# Designing an antibody Fv against ribosomal protein bS18

The surface covered by this binder runs along a loop and short helix near the target's N-terminus and reaches onto two further helices, mixing lysines and arginines with prolines and small nonpolar side chains. The target is small ribosomal subunit protein bS18 from an unclassified Streptomyces. All structures and binding effects here were computed, so however believable, they remain unmeasured predictions.

Target sequence: MARRHDPHKAVKARPNPLDAAGITYIDYKNTDLLRKFISDRGKIRSRRVTRVSAQQQRRLSRAIKNARAMALLPYRSK

Starting Fv: VH: EVQLVESGGSVVQPGRALRLSCAASGITISKYNMYWVRQAPGKGLEWLGYITPEDDTTYYADSVKGRFTISRDNSKNTLYLQMNSLRIEDTAVYYCAKLLRHPGSLFAAMDVWGQGTTVTVSS VL: QSVLTQPRSVSGSPGQSVTISCTGTSSDIGGGFGVSWYQQHPGKAPKFMIYDDSKRPSGVPDRFSGSKSGNTASLIISGLQAEDEADYYCSSLDQDYNDVFGGGTQLTVL

Computed backbone of the complex, before any changes:
Amino acid sequence: MARRHDPHKAVKARPNPLDAAGITYIDYKNTDLLRKFISDRGKIRSRRVTRVSAQQQRRLSRAIKNARAMALLPYRSK
Amino acid sequence: EVQLVESGGSVVQPGRALRLSCAASGITISKYNMYWVRQAPGKGLEWLGYITPEDDTTYYADSVKGRFTISRDNSKNTLYLQMNSLRIEDTAVYYCAKLLRHPGSLFAAMDVWGQGTTVTVSS
Amino acid sequence: QSVLTQPRSVSGSPGQSVTISCTGTSSDIGGGFGVSWYQQHPGKAPKFMIYDDSKRPSGVPDRFSGSKSGNTASLIISGLQAEDEADYYCSSLDQDYNDVFGGGTQLTVL
Repeated sequence: MARRHDPHKAVKARPNPLDAAGITYIDYKNTDLLRKFISDRGKIRSRRVTRVSAQQQRRLSRAIKNARAMALLPYRSK
Repeated sequence: EVQLVESGGSVVQPGRALRLSCAASGITISKYNMYWVRQAPGKGLEWLGYITPEDDTTYYADSVKGRFTISRDNSKNTLYLQMNSLRIEDTAVYYCAKLLRHPGSLFAAMDVWGQGTTVTVSS
Repeated sequence: QSVLTQPRSVSGSPGQSVTISCTGTSSDIGGGFGVSWYQQHPGKAPKFMIYDDSKRPSGVPDRFSGSKSGNTASLIISGLQAEDEADYYCSSLDQDYNDVFGGGTQLTVL
């Protein structure tokens, strides 16, 4: 069943940083963007902090994982 | 060349409604965040809200939330601002603007602005 | 809810350098989202001058530069010219990812 109107999207009350910056494509090579979503300890920031959608979070997580595998982002060490 | 042209500004009484248009050329507005910004006489710039490309989600400043609605008609490449329950403090020049598309950074910079359309709310 | 604070006015003579400050909080300016700057001549629309703290778009003279340190962003105009007389606004995302503008700075060229 196709959904032309998603009422859950209509109730987003507060911006998130990806919407605010108009970002729809998350390229793993875009390390400047990805670093905004990585904490000082090197963990991917949770949705509670970023308020991005579940889909956006999955795209970020994949891109960060790929960037680390390709040695474009470091793993944070202590 | 990318151009944005606002229209629809006029003199109206408090409580009335008005719709502003922002006609775009040189870009496809459905691909970008599109903004409305206003400037009251002698005052600074005030962000009003925007519409996103992927989800068509709208966000509003608290000062206009519930009264103003942003929409766009992709077939006419035109952005709209529907202003309801207008107040004297809504008197301003209204600008539309386009988000800068830049792949390397997370920011919200407005690279193209229209020339503005003037709304005066007075009794 | 954040307010970006700019001086109301600054002035300089032709050929001098001036700096316009924009001070916020760690969640506005110091939180890592880029600051942008706009120039506005009287009766005109704002013009895009600086983005992401320090990047200059094509067509903006290199005498305009931007920087950020701590919770303060700065627009630096070197080699001041008469046509630089305008209002200048900084902008950023606040802690709720809303766009905010500073109050604006009137630059007078003496």

H: and L: mark the binder's heavy and light chains, each numbered sequentially, and residues without a prefix belong to the target. Each mutant was built on the running best and compared with it.

## 1. H:Y59K and H:P103Q

The starting Fv could not be placed reliably on the target, so neither H:Tyr59 in CDR-H2 nor H:Pro103 in CDR-H3 had known partners. Replacing them with lysine and glutamine was predicted to diminish binding. Placement stayed uncertain, though extra positive charge may suit this basic target poorly.

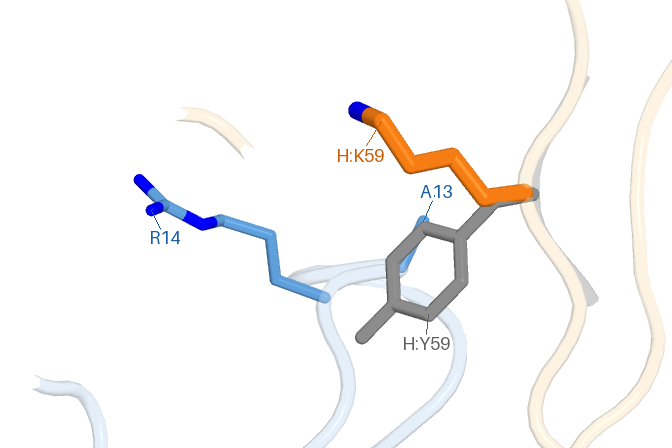
H:Y59K near Ala13 and Arg14, with the old binder overlaid on the new pose (old side chain gray, new one orange, target residues blue). These views use one predicted model apiece and draw its polar contacts as dashes; the discussion ignores those that don't recur across predictions.

## 2. H:S105N and L:D96V

This mutant enlarged H:Ser105 in CDR-H3 and made L:Asp96 in CDR-L3 nonpolar, both without assignable contacts. The pair was expected to reduce affinity. No dependable pose emerged, but losing an acid could plausibly weaken attraction to the target.

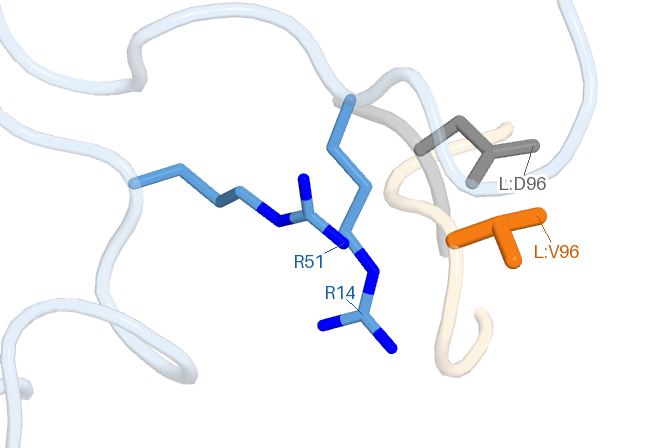
L:D96V with target Arg14 and Arg51.

## 3. H:Y59F and L:D96T

H:Tyr59 lost its hydroxyl and L:Asp96 its charge, with their partners still unknown. Diminished binding was the prediction. The complex remained too uncertain to show which polar group, if either, was missed.

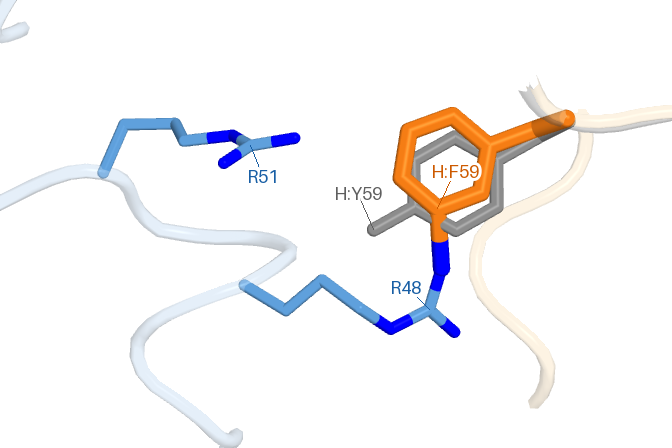
H:Y59F near Arg48 and Arg51, with the old binder overlaid on the new pose.

## 4. H:E54G and L:Y97F

Glycine replaced H:Glu54 in CDR-H2 and phenylalanine replaced L:Tyr97 in CDR-L3, neither having established contacts. Together they were expected to reduce affinity. An acid and a hydroxyl were gone, but the unsettled pose offered no structural explanation.

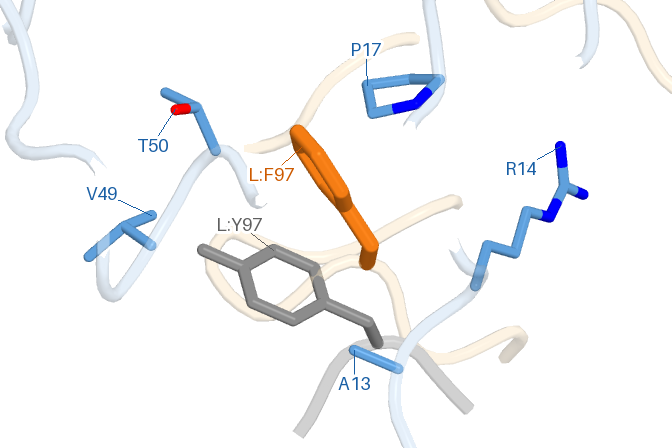
L:Y97F near Ala13, Arg14, Pro17, Val49 and Thr50, with the old binder overlaid on the new pose.

## 5. H:N33Y and L:G32A

Both changes added bulk, at H:Asn33 in CDR-H1 and L:Gly32 in CDR-L1, whose positions against the target were unresolved. The mutant was predicted to diminish binding. It also lacked a trustworthy placement, leaving the cause open.

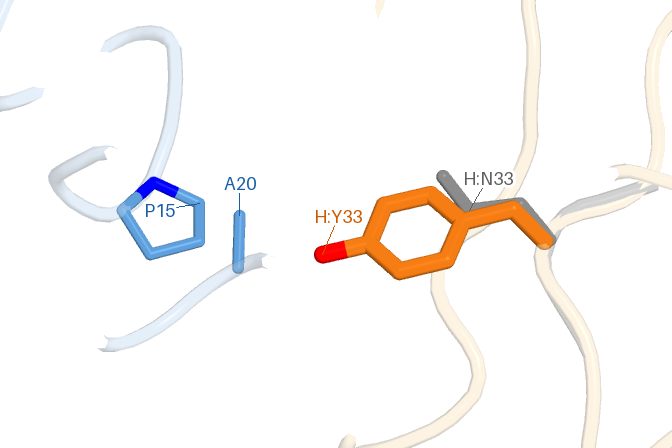
H:N33Y near Pro15 and Ala20, with the old binder overlaid on the new pose.

## 6. H:S105A and L:F33K

H:Ser105 became alanine and L:Phe33 in CDR-L1 became lysine, again with no contacts to go on. Reduced affinity was expected. The pose stayed unclear, although trading an aromatic ring for a cation could be unhelpful against a lysine- and arginine-rich protein.

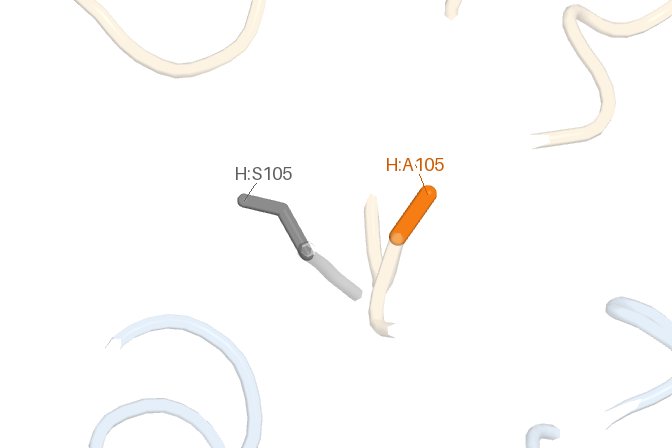
H:S105A, with the old binder overlaid on the new pose and no target residue close enough to draw.

## 7. H:H102N

H:His102 in CDR-H3, with no identifiable partner, became the smaller asparagine. On this background the change was predicted to diminish binding. The model again settled on no reliable arrangement that could explain why.

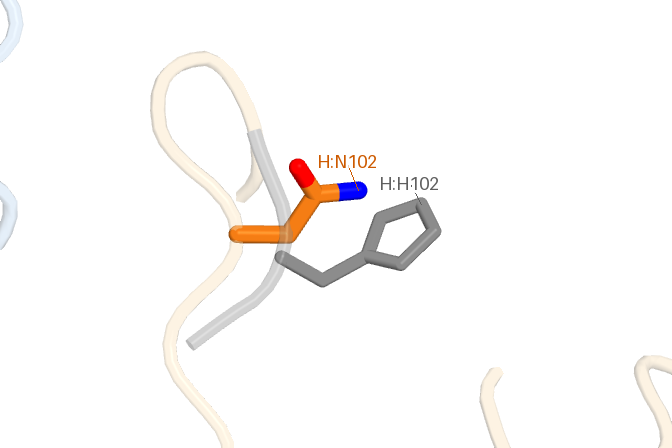
H:H102N, with the old binder overlaid on the new pose and no target residue close enough to draw.

## 8. H:R101Q

Neutral glutamine replaced H:Arg101, another CDR-H3 residue of unknown contacts. This single change was expected to enhance affinity, and the mutant became the running best.

The Fv could now be placed on the target, yet H:Gln101 itself made no consistent contact. The benefit was therefore probably indirect, perhaps through less repulsion from the basic target or a different loop shape.

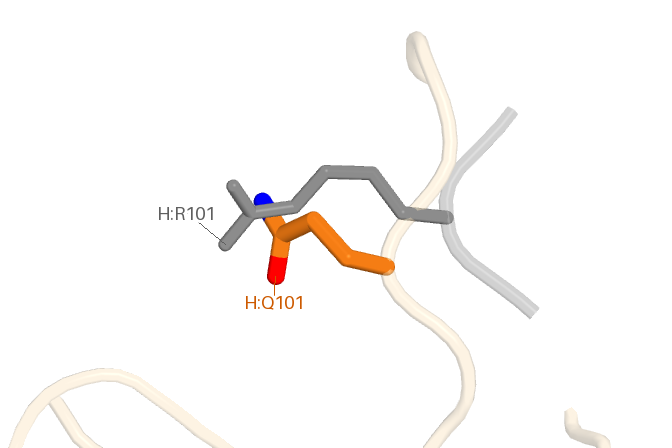
H:R101Q, with no target residue close enough to draw.

## 9. H:Y50K and H:E54Y

Lysine replaced H:Tyr50, which grazed Pro15, Asp19 and Ala20. Tyrosine replaced H:Glu54, which lay against Thr24 and formed a salt bridge with Arg59. The combination was predicted to diminish binding sharply.

The defined pose was lost. Tyrosine cannot keep that salt bridge, and lysine put a charge near nonpolar residues, so either change could have been responsible.

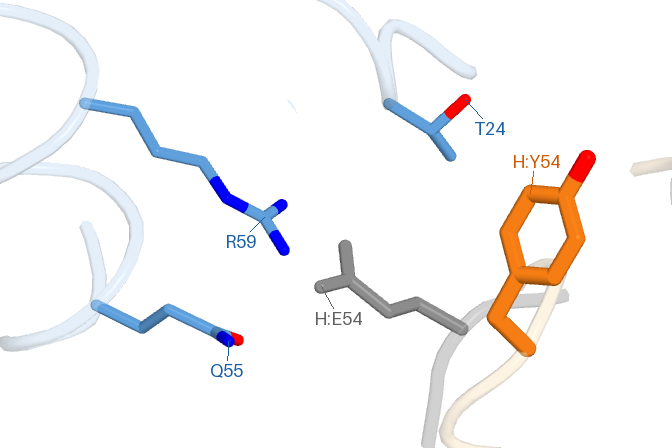
H:E54Y near Thr24, Gln55 and Arg59, with the mutant overlaid on the earlier design's pose.

## 10. H:D55E and H:H102N

H:Asp55 in CDR-H2, which had no lasting contact, was lengthened to glutamate. H:His102, which hydrogen-bonded to the backbone of Ala21, became asparagine. The pair was predicted to boost binding and was carried forward.

H:Asn102 kept the hydrogen bond and added packing against Ile23, while H:Glu55 still had no regular partner. The compact amide may have fitted this spot better. However, H:H102N alone had been unfavorable in mutant 7, so any benefit apparently depended on H:Gln101, H:Glu55 or both.

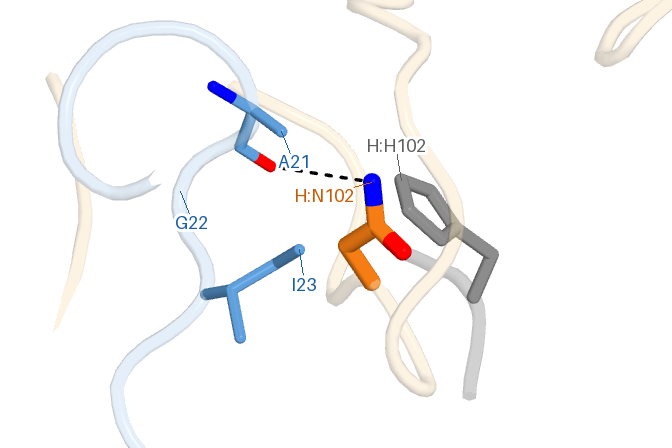
H:H102N with target Ala21, Gly22 and Ile23.

## 11. H:T52D and H:L99I

H:Thr52, resting against Asp19, became aspartate, and H:Leu99, lightly brushing Ala20, Ala21 and Gly22, became isoleucine. A large reduction in affinity was expected.

The Fv could no longer be positioned with confidence. Repulsion between the new carboxylate and Asp19 was a likely cause, though isoleucine's branching near the backbone might also have disturbed CDR-H3.

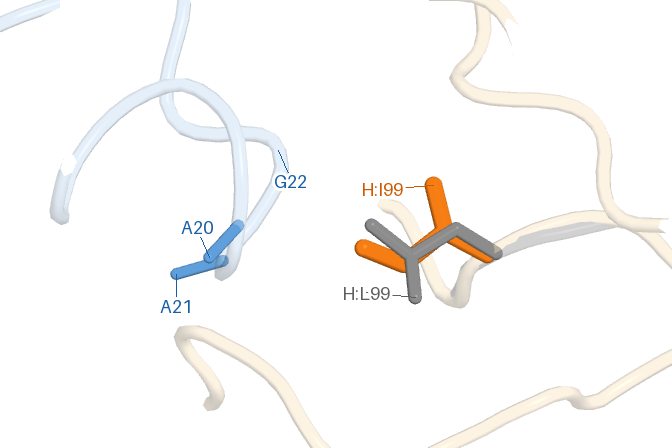
H:L99I near Ala20, Ala21 and Gly22, with the mutant overlaid on the earlier design's pose.

## 12. H:Y59F

H:Tyr59 lay across Ala13, Arg14, Pro15 and Asp19 and hydrogen-bonded to Asp19. Changing it to phenylalanine was predicted to diminish binding greatly.

No credible pose survived. Since only the hydroxyl had been removed, its bond to Asp19 was probably an important anchor, one that the ring alone could not replace.

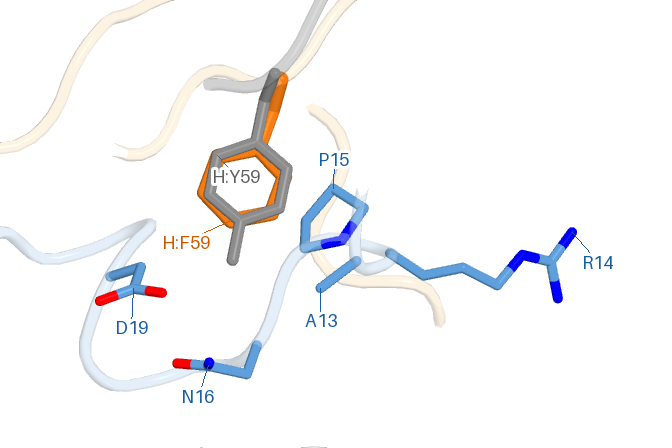
H:Y59F with target Ala13, Arg14, Pro15, Asn16 and Asp19.

## 13. H:Y59H

Histidine was tried next in place of H:Tyr59, with its four packing partners and its bond to Asp19. This was expected to reduce affinity, though less severely than phenylalanine.

H:His59 packed only against Pro15, suggesting that it was too short to reach Asp19. Elsewhere, H:Tyr35 gained a hydrogen bond to the Ala20 backbone and H:Tyr50 settled against Ala20, which may have cushioned the loss.

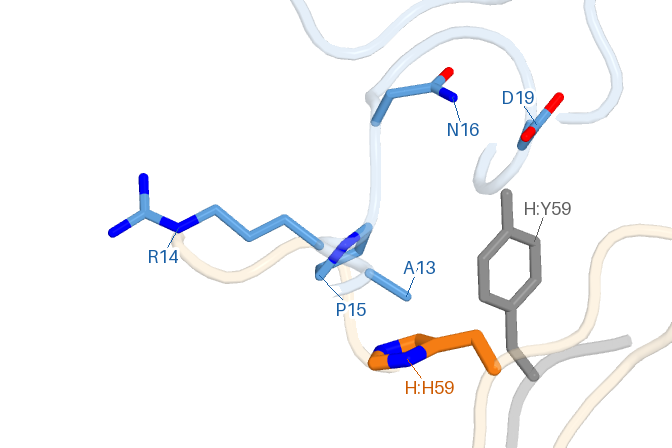
H:Y59H with target Ala13, Arg14, Pro15, Asn16 and Asp19.

## 14. H:S105F and L:Y97F

Phenylalanine replaced both H:Ser105, which skimmed Ala21 and Ile23, and L:Tyr97, which leaned on Pro15, Asn16 and Pro17. Binding was predicted to diminish substantially.

Both new residues kept the same contacts, so these did not explain the drop. Neither the added bulk nor the missing hydroxyl could be singled out.

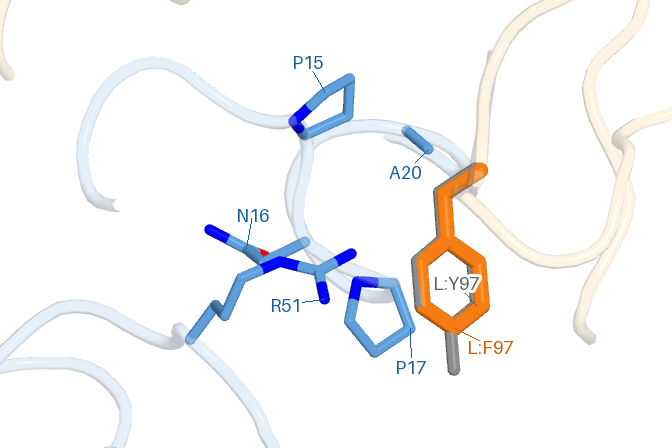
L:Y97F with target Pro15, Asn16, Pro17, Ala20 and Arg51.

## 15. H:D56E and L:N98F

H:Asp56, without a stable partner, became glutamate, and L:Asn98 in CDR-L3, just grazing Pro15, became phenylalanine. Enhanced affinity was expected, making this the running best.

L:Phe98 packed against Arg14 and Pro15, while H:Glu56 only brushed Ala10. H:Tyr50 gained packing on Asp19, H:Thr57 did so on Lys12, and H:Glu55 formed a hydrogen bond to Ser53. H:Tyr59 let go of Ala13, and H:Leu106 of Pro17. An aromatic face suits proline rings and arginine side chains, so L:Phe98 plausibly helped, but it was not tested alone.

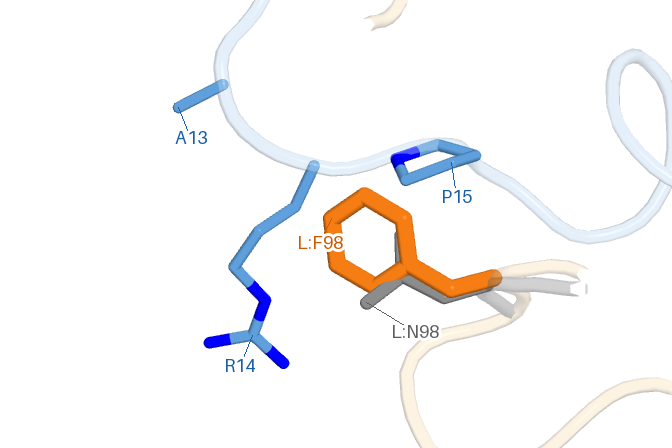
L:N98F with target Ala13, Arg14 and Pro15.

## 16. H:N33Q and H:E56F

H:Asn33, hydrogen-bonded to the backbone of Asp19, was extended to glutamine, and H:Glu56, in slight contact with Ala10, became phenylalanine. These changes were expected to reduce affinity markedly.

The placement became unreliable. One extra methylene may have pushed the amide out of hydrogen-bonding position, although exchanging an acid for a bulky ring could also have contributed.

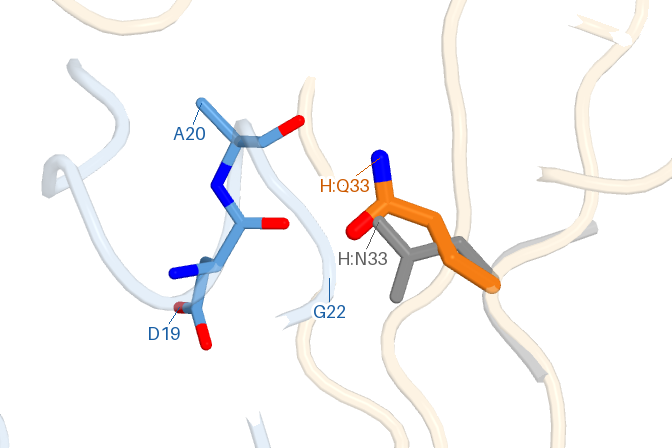
H:N33Q near Asp19, Ala20 and Gly22, with the mutant overlaid on the earlier design's pose.

## 17. H:P103Y and L:G32D

Tyrosine replaced H:Pro103, which had marginal contact with Asn30, and aspartate replaced L:Gly32, which had no persistent partner. The prediction was a boost in binding, and both changes were kept.

L:Asp32 packed against Lys36 and formed a salt bridge with it, whereas H:Tyr103 still only grazed Asn30. New packing appeared between H:Glu54 and Thr24, H:Leu99 and Ala21, and L:Phe33 and Pro17. H:Thr58 lost a backbone hydrogen bond with Ala10, H:Asn102 its packing on Ala21, and L:Leu93 its packing on Ala20. The new charge pair was the most evident explanation, though a contribution from the tyrosine could not be excluded.

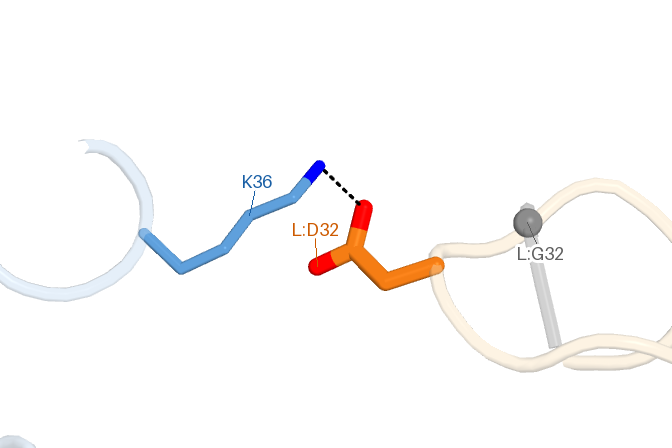
L:G32D with target Lys36.

## 18. H:E54G and L:F98N

H:Glu54, which touched Thr24 and paired with Arg59, became glycine. L:Phe98, lying against Arg14 and Pro15, reverted to asparagine. This mutant was predicted to diminish binding.

H:Gly54 held no regular contact, L:Asn98 retained only Pro15, and H:Leu99 came away from Ala21. H:Tyr59 regained Ala13 and the L:Asp96 backbone hydrogen-bonded to Arg51, but these gains apparently did not offset the contacts lost at Arg59 and Arg14.

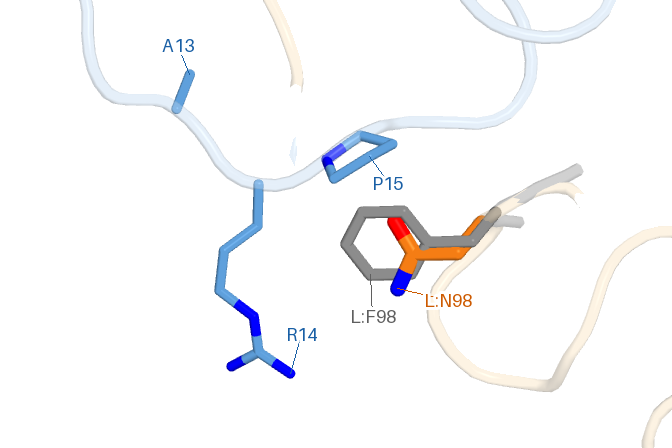
L:F98N with target Ala13, Arg14 and Pro15.

## The best design

Mutant 17 was the overall best, carrying H:D55E, H:D56E, H:R101Q, H:H102N, H:P103Y, L:G32D and L:N98F. It was expected to enhance affinity greatly over the starting Fv, although its modelled interface was only moderately confident.

Final Fv: VH: EVQLVESGGSVVQPGRALRLSCAASGITISKYNMYWVRQAPGKGLEWLGYITPEEETTYYADSVKGRFTISRDNSKNTLYLQMNSLRIEDTAVYYCAKLLQNYGSLFAAMDVWGQGTTVTVSS VL: QSVLTQPRSVSGSPGQSVTISCTGTSSDIGGDFGVSWYQQHPGKAPKFMIYDDSKRPSGVPDRFSGSKSGNTASLIISGLQAEDEADYYCSSLDQDYFDVFGGGTQLTVL

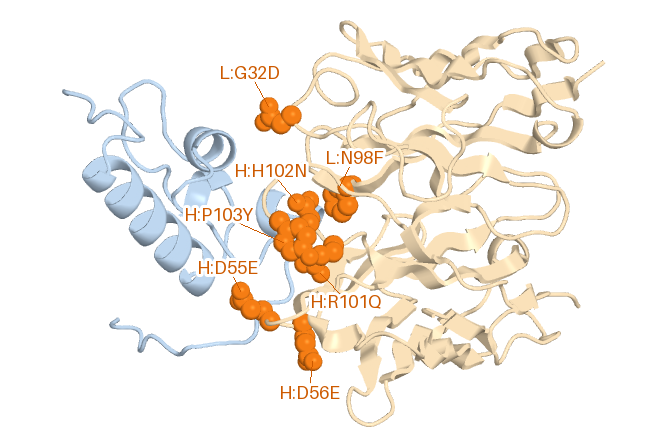
The whole final complex, with the target pale blue, the binder pale orange and side chains that differ from the start as orange spheres.

## What this target wants from a binder

The predictions favored acids facing the target's basic residues: H:Glu54 at Arg59, L:Asp32 at Lys36 and L:Asp96 at Arg14. They also favored neutral glutamine over arginine at H:101, even without direct contact.

Around Asp19, they favored neutral side chains with the right reach. H:Tyr59, whose hydroxyl had the clearest single-change support, hydrogen-bonded to it, H:Asn33 bonded to its backbone, and H:Tyr50 and H:Thr52 packed against it.

Aromatics suited the stretch from Arg14 to Ala21, covered by L:Phe98, L:Tyr97 and L:Phe33. CDR-H3 added leucine packing, with H:Leu99 on Ala21 and H:Leu106 on Leu33 and Lys36, plus hydrogen bonds from H:Asn102 to the Ala21 backbone and from the H:Gly104 backbone to Asn30.

The predictions argued most directly against replacing H:Tyr59. With less certainty, since these changes came in pairs, they disfavored adding lysines, removing the salt-bridging acids, placing an acid beside Asp19, enlarging H:Asn33 or H:Ser105, and stripping the hydroxyl from L:Tyr97.